Tuning a nanobody against a DUF3846 domain-containing protein

The site on this DUF3846 domain-containing protein from Eubacteriales posed a problem of mixed chemistry. Its loops set aromatic and aliphatic side chains beside acidic ones, with a strand and a helix nearby. A binder had to cover the greasy groups without leaving carboxylates or backbone polar atoms cut off from both water and hydrogen-bond partners.

Target sequence: MSNENKIRILYVQPGKYPEERFVSNELHPLQQLVGGYMQAVYPWSKDKVALVCNDSGKVDGLPLNRYIEDYDVIAGNFFICGFSVEEFCSLTDKQFRYYEKLFRDPELFLPTPIGIMPMKCTPDQYKRLMQERNTANRGER

Starting nanobody: EVQLVESGGGVVQPGGSLRLSCVASRIIYSFFNTAWYRQTPGNQRDWLATILNDTLFMYADSVKGRFTVSRDNAKNTVYLQMNSLRPEDTALYYCRDWTRMYWGQGTLVTVSS

Co-folded model of the target and the binder:
């Protein structure tokens, strides 16, 4: 454990199970996690946590990651962290367990007649189905 | 690189009002997560108010009801509206980005008869 100002976060990538990470609570390290400039949103009004994602992820065509009930779908990598009155901070153990369970399973986003629908899957299923979809879209065998 | 600039300080009589501005050269988090502080000589900076997006506002008890934080996304600007000013509000006022990289230079507010 270094003397760096690190915070405990939940890191969520498309097609993967979420991961615990300890990251420097500074602009550039946090931006690297989401692959660009950050957007912070607060979908859970009864909890002091932030969801931090790429601020242009959908426009830049980043892979759709997870659907957030009563908010939106998130594109690209994102992380969950706590917040205080002055800064982002570590997740508590209770917060970490809750959001880890919430985001456990990867999601594949399927077009339907009524819109884009999330389907939970395993990382292996995600990888296989994305390869099949990409091959079909290019017309490759 | 993001730079923060405070402005709007000045001299005002007790009971008066001022609006401070905090301008960033670039949007972070689609916008600021911004806190306001003040400092008198020989003392630590005191936290005053925080704005997260347009939906979360937090205030220190010493300024609640007198100070209001707000944001204009089109101008990349966060405001601190200070009403019912008192001599004890005399201080150097700072804004700060939550990423811990961005302090402003401060703007001086003097409240005197």
């Amino acid at each position: 454990m270094s003397n760096e100002n690190k915070i405990r976060i939940l890191y969520v990538q498309p097609g993967k199970y979420p991961e615990e990470r300890f990251v420097s609570n500074e602009l550039h390290p946090l931006q690297q996690l989401v692959g660009g400039y950050m957007q912070a949103v607060y979908p859970w009004s009864k909890d002091k946590v932030a969801l931090v994602c790429n601020d242009s992820g959908k426009v830049d065509g980043l892979p759709l990651n997870r659907y957030i009930e009563d908010y939106d779908v998130i594109a690209g990598n994102f992380f969950i962290c706590g917040f205080s009155v002055e800064e982002f901070c570590s997740l508590t153990d209770k917060q970490f367990r809750y959001y880890e369970k919430l985001f456990r399973d990867p999601e594949l986003f399927l077009p339907t007649p009524i819109g884009i629908m999330p389907m939970k899957c395993t990382p292996d299923q995600y990888k296989r189905l994305m390869q099949e979809r990409n091959t079909a879209n290019r017309g490759e065998r | 690189e993001v730079q923060l600039v405070e402005s709007g300080g000045g001299v005002v009589q007790p009971g008066g009002s001022l609006r401070l501005s905090c301008v960033a050269s670039r949007i972070i988090y689609s916008f600021f997560n911004t806190a306001w502080y003040r400092q008198t000589p020989g003392n630590q900076r005191d936290w005053l108010a925080t704005i997260l997006n347009d939906t979360l506002f937090m205030y220190a008890d010493s300024v609640k009801g007198r100070f209001t934080v707000s944001r204009d996304n089109a101008k990349n600007t966060v405001y601190l509206q200070m009403n019912s000013l008192r001599p004890e509000d005399t201080a150097l006022y700072y804004c700060r980005d939550w990423t811990r990289m961005y302090w402003g230079q401060g703007t001086l507010v003097t409240v005197s008869s």

Every structure and every effect on binding described here came from computation, not experiment. Numbering is sequential along each chain, with no antibody scheme. All mutations were in the nanobody, and each trial was built on the running best, initially the starting design.

Trial 1 combined S30→N in CDR1 with W98→Y in CDR3, and in silico, affinity declined. Binder S30 had rested against target Q39, while W98 had spanned the target loop from F83 to F88 and hydrogen-bonded to the E86 backbone. The variant could not be placed reliably. A smaller, more polar ring may have suited that loop less well, but either mutation could have been responsible.

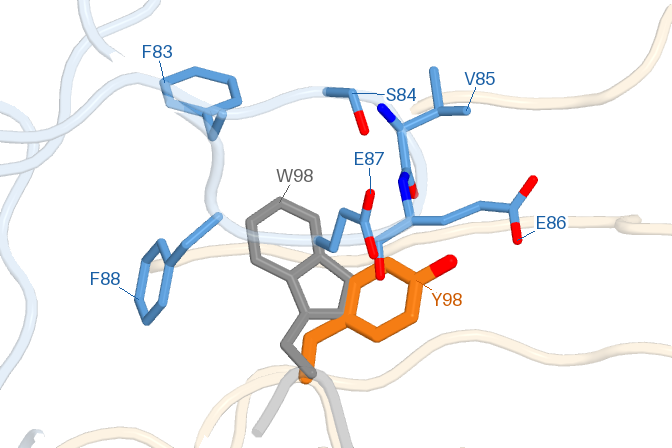
W98→Y laid onto the earlier pose, with the old side chain gray, the new one orange and target F83 through F88 blue. Dashes in these pictures mark polar contacts in a single prediction; some don't hold up in repeat predictions, and the text doesn't count them.

Trial 2, R26→L in CDR1 with L56→Q in CDR2, seemed to leave predicted affinity intact. Binder R26 had lain against target Y37, whereas leucine found no consistent partner. Glutamine only grazed target Y42, where L56 had packed, and binder N53 also lost its packing on that ring. These contacts appeared dispensable, but nothing was gained and neither mutation was kept.

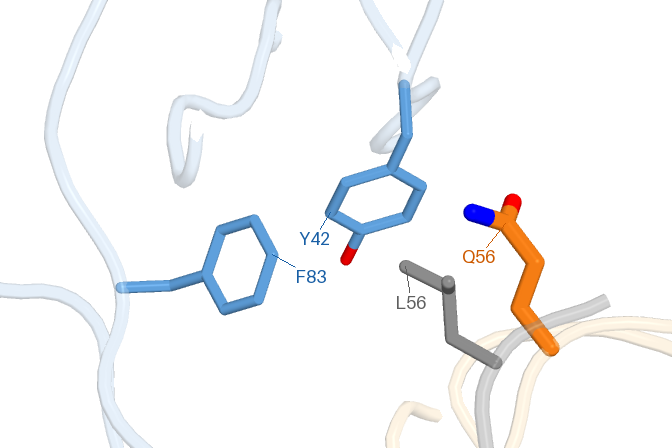
L56→Q beside target Y42 and F83.

In trial 3, owing to W98→N and R100→Y in CDR3, the modelled complex weakened. The pair removed both the indole covering the target loop and an arginine that had formed a salt bridge with target E87 and a hydrogen bond with target N5. No dependable pose emerged, and the two losses could not be separated.

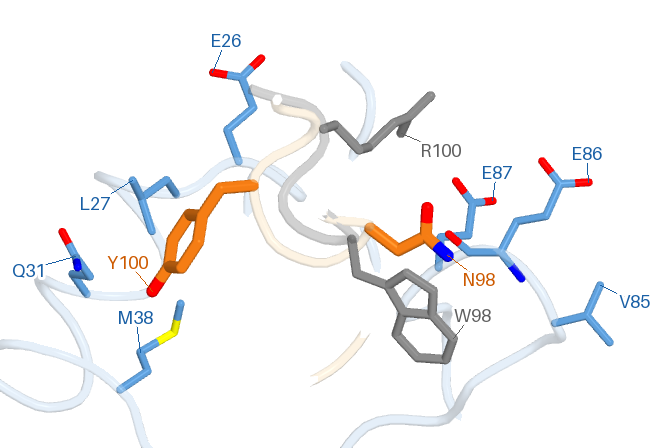
W98→N and R100→Y laid onto the earlier pose, with target E26, L27, Q31, M38 and V85 through E87.

For trial 4, W98→Q alone, the predicted change in binding was a decrease. The variant's placement was uncertain, but this time the loss belonged to one position. Glutamine can still donate a hydrogen bond, so the missing ingredient was probably the broad ring face that had lain along target F83 to F88.

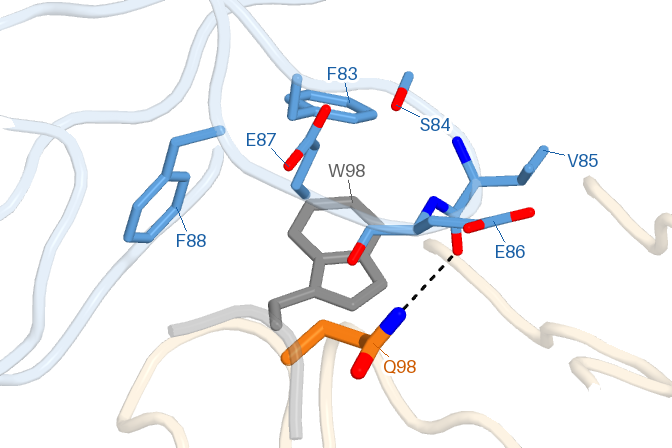
W98→Q beside target F83 through F88.

In trial 5's T99→I variant, the predicted interaction was strengthened. This CDR3 threonine had touched L27 on a target helix, whereas isoleucine settled against target M38 and F88. Replacing a hydroxyl with extra hydrocarbon plausibly suited those nonpolar neighbours, since it left no polar group to strip of water. This became the running best.

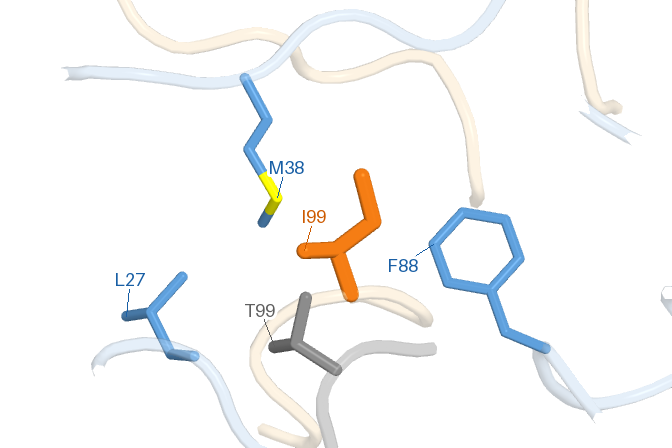
T99→I with target L27, M38 and F88.

Trial 6 paired L52→S in CDR2 with R96→A in CDR3, and computed affinity was on par with the running best. Binder L52 had packed against target Y42 and F83, and R96 had brushed target E86. The variant bound in a different pose, with S52 skimming target L129 and E132, and A96 skimming target L110. The tie therefore said little about leucine's value at the original site, and the pair was not kept.

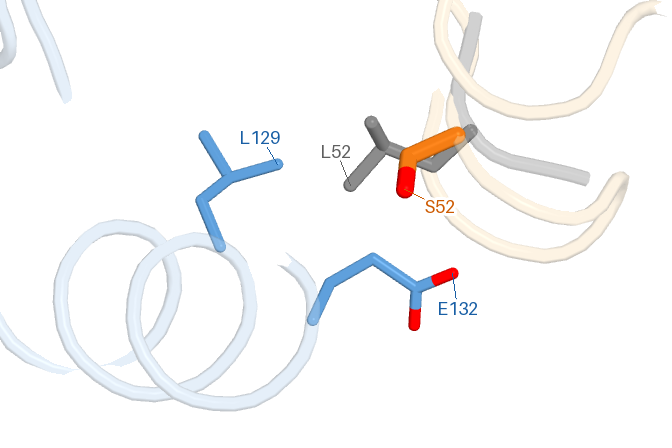
L52→S near target L129 and E132, with the old binder laid onto the new pose.

Trial 7, N53→Y in CDR2, seemed to diminish predicted affinity sharply. The asparagine had sat against target Y42. Two tyrosines can stack, but this variant had no trustworthy pose, and one possible reading was that the position lacked room for a ring.

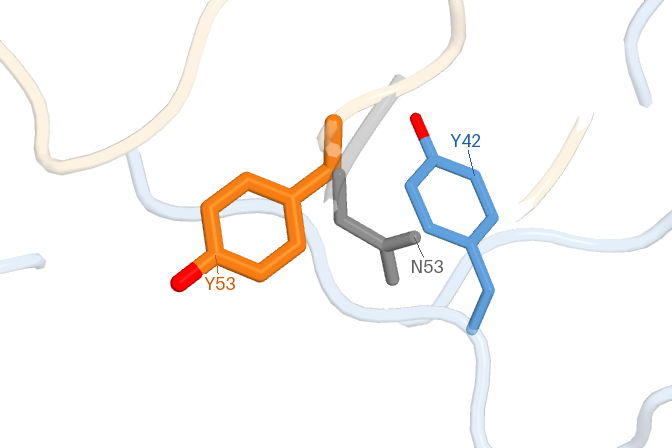
N53→Y beside target Y42.

In trial 8, with M58→F in CDR2 and W98→N in CDR3, the modelled complex weakened greatly. The flexible methionine had fitted against target F83 and V85, and the tryptophan against target F83, S84, E86 and E87. The new contacts could not be established. Losing the ring at 98 was a likely cause, given trial 4, though a rigid phenylalanine at 58 may have contributed.

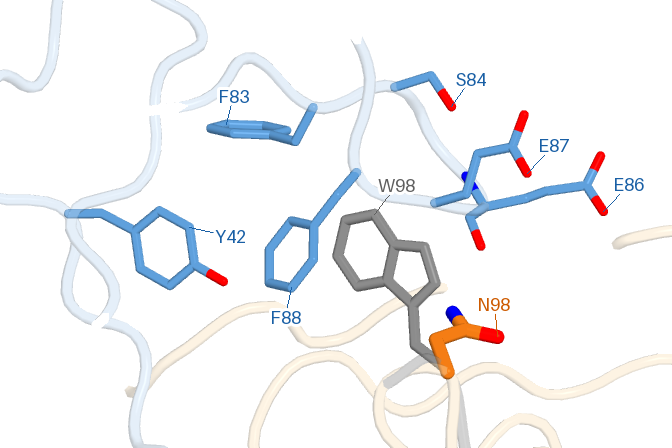
W98→N laid onto the earlier pose, with target Y42, F83, S84 and E86 through F88.

For trial 9, N53→Q, the computed effect was a drop in binding. Glutamine kept the amide of the residue that had packed on target Y42 but added a methylene. No reliable pose was found, although the result again suggested that extra size was unwelcome here.

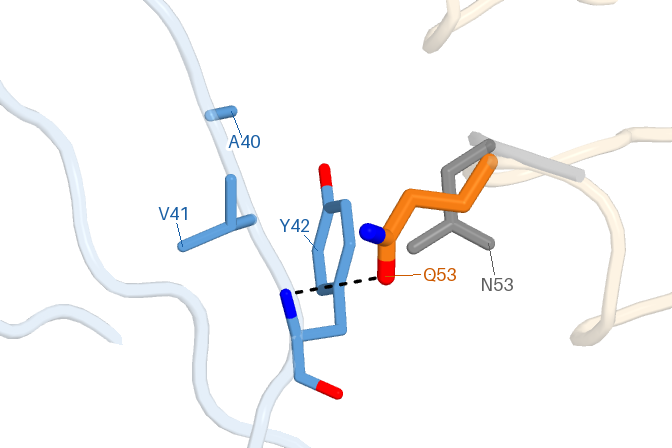
N53→Q with target A40, V41 and Y42.

In trial 10's N53→S variant, the modelled interaction was strengthened. Serine gave up the packing on target Y42 and made no lasting contact of its own, while binder L56 gained packing on target F83. A smaller residue may have let CDR2 settle against the aromatic patch, which would fit the losses with glutamine and tyrosine. N53→S joined T99→I in the running best.

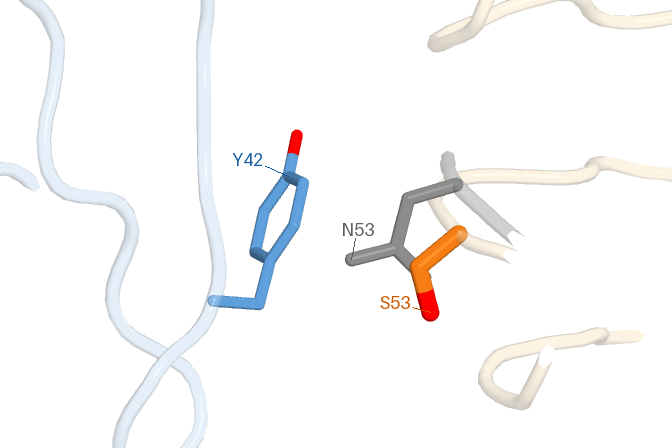
N53→S beside target Y42.

Trial 11 made W98→V, and in silico, affinity fell far below the running best. Tryptophan had by then been packing only on target E86 and E87, yet without it the nanobody could not be confidently positioned. Hydrophobicity alone was apparently insufficient, perhaps because a short, branched side chain cannot cover a loop as a flat ring does.

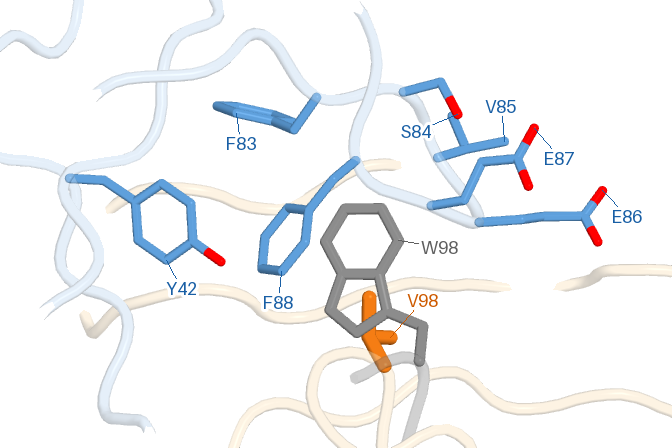
W98→V with target Y42 and F83 through F88.

Trial 12, N33→S in CDR1, seemed to cut predicted affinity severely. Both residues hydrogen-bonded to target Y42, so the local contacts did not explain the drop. Binder L56 did lose its packing on target F83, hinting that the shorter side chain altered how neighbouring CDR2 sat. Asparagine stayed.

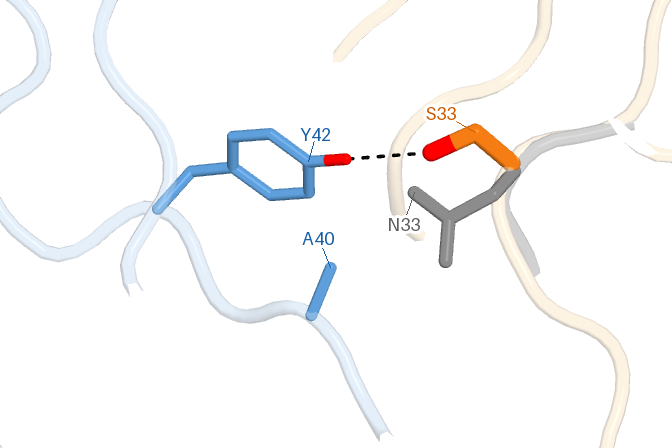
N33→S with target A40 and Y42.

In trial 13, owing to W98→F and M101→R in CDR3, the predicted complex strengthened. Phenylalanine retained the packing on target E86 and E87 and added target F88. Methionine had lacked a steady partner, whereas arginine hydrogen-bonded to both the side chain and backbone of target N25. Phenylalanine offered the flat face that glutamine, asparagine and valine lacked, without tyrosine's hydroxyl, which may explain why it was accommodated. Neither mutation was tested alone, and both were carried forward.

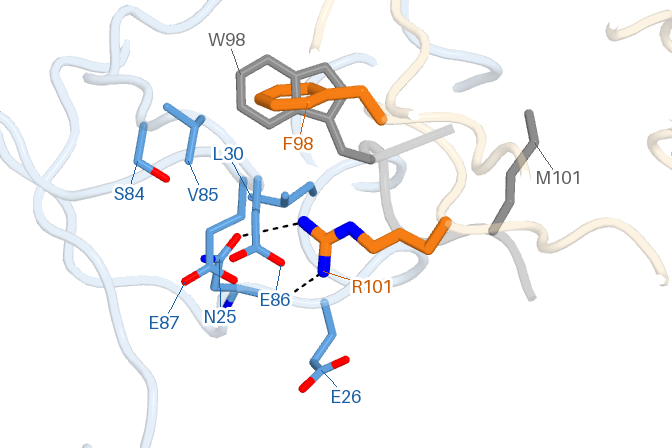
W98→F and M101→R with target N25, E26, L30 and S84 through E87.

For trial 14, Y29→S with N33→Q in CDR1, the predicted change in binding was an increase. Tyrosine had only brushed target D55, while serine formed a hydrogen bond to it. Glutamine kept the bond to target Y42, packed on that residue and also bonded to the target A40 backbone. Greater reach at 33 would fit the earlier loss with serine, although the gain could not be assigned to either mutation. Both entered the running best.

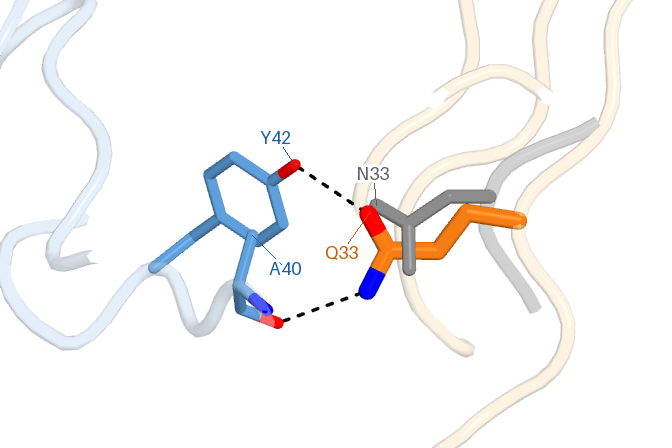
N33→Q with target A40 and Y42.

In trial 15's I28→S variant, the computed interaction was preserved. This CDR1 isoleucine had made no regular contact, and serine came only into glancing range of target D55, while binder S30 lost its packing on target Q39. The position looked peripheral, and the running best was unchanged.

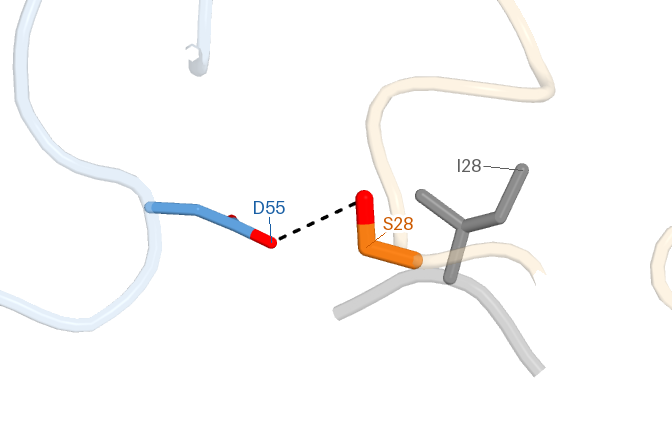
I28→S beside target D55.

Trial 16 combined I28→S with R100→S in CDR3, and in silico, affinity was level with the running best. S28 again grazed target D55. Binder R100, by then hydrogen-bonded to the target M38 backbone, gave way to a serine resting on target L27, and binder I99 traded target Q39 and A40 for F88. These exchanges may have roughly cancelled, and neither mutation was kept.

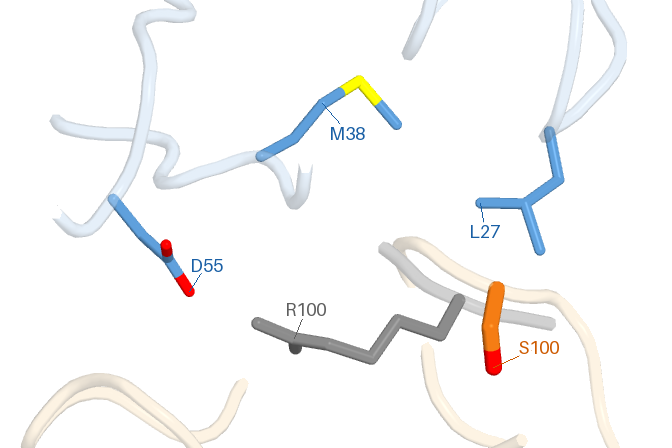
R100→S with target L27, M38 and D55.

The overall best was the design from trial 14, carrying Y29→S, N33→Q, N53→S, W98→F, T99→I and M101→R. It was predicted to bind far better than the starting nanobody, with a confidently modelled interface.

Final sequence: EVQLVESGGGVVQPGGSLRLSCVASRIISSFFQTAWYRQTPGNQRDWLATILSDTLFMYADSVKGRFTVSRDNAKNTVYLQMNSLRPEDTALYYCRDFIRRYWGQGTLVTVSS

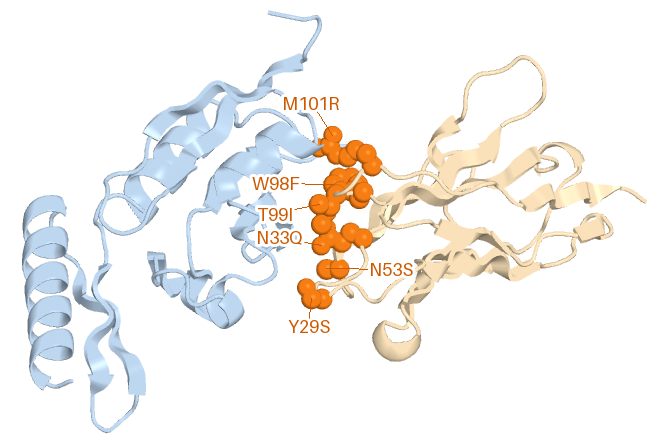
The whole final complex, with the target pale blue, the binder pale orange and side chains that differ from the start as orange spheres.

Taken together, the predictions favored a nonpolar aromatic ring at binder position 98 against target E86 to F88, and an aliphatic residue at 99 against the target strand from M38 to A40. Hydrophobic binder residues L52, L56 and M58 covered the patch formed by target Y42, F83 and V85. The binder's framework Y37 and W47, with T50 in CDR2, held target V85 and E86 through packing and hydrogen bonds, although those three positions were never varied.

Around that core, the predictions favored hydrogen-bonding side chains of suitable reach: serine at 29 for target D55, glutamine at 33 for target A40 and Y42, and arginine at 101 for target N25, each supported only as part of a pair. They also preferred a small residue at 53. The changes to avoid, on the same computed evidence, were added bulk at 53, shortening 33 to serine and giving up the ring at 98.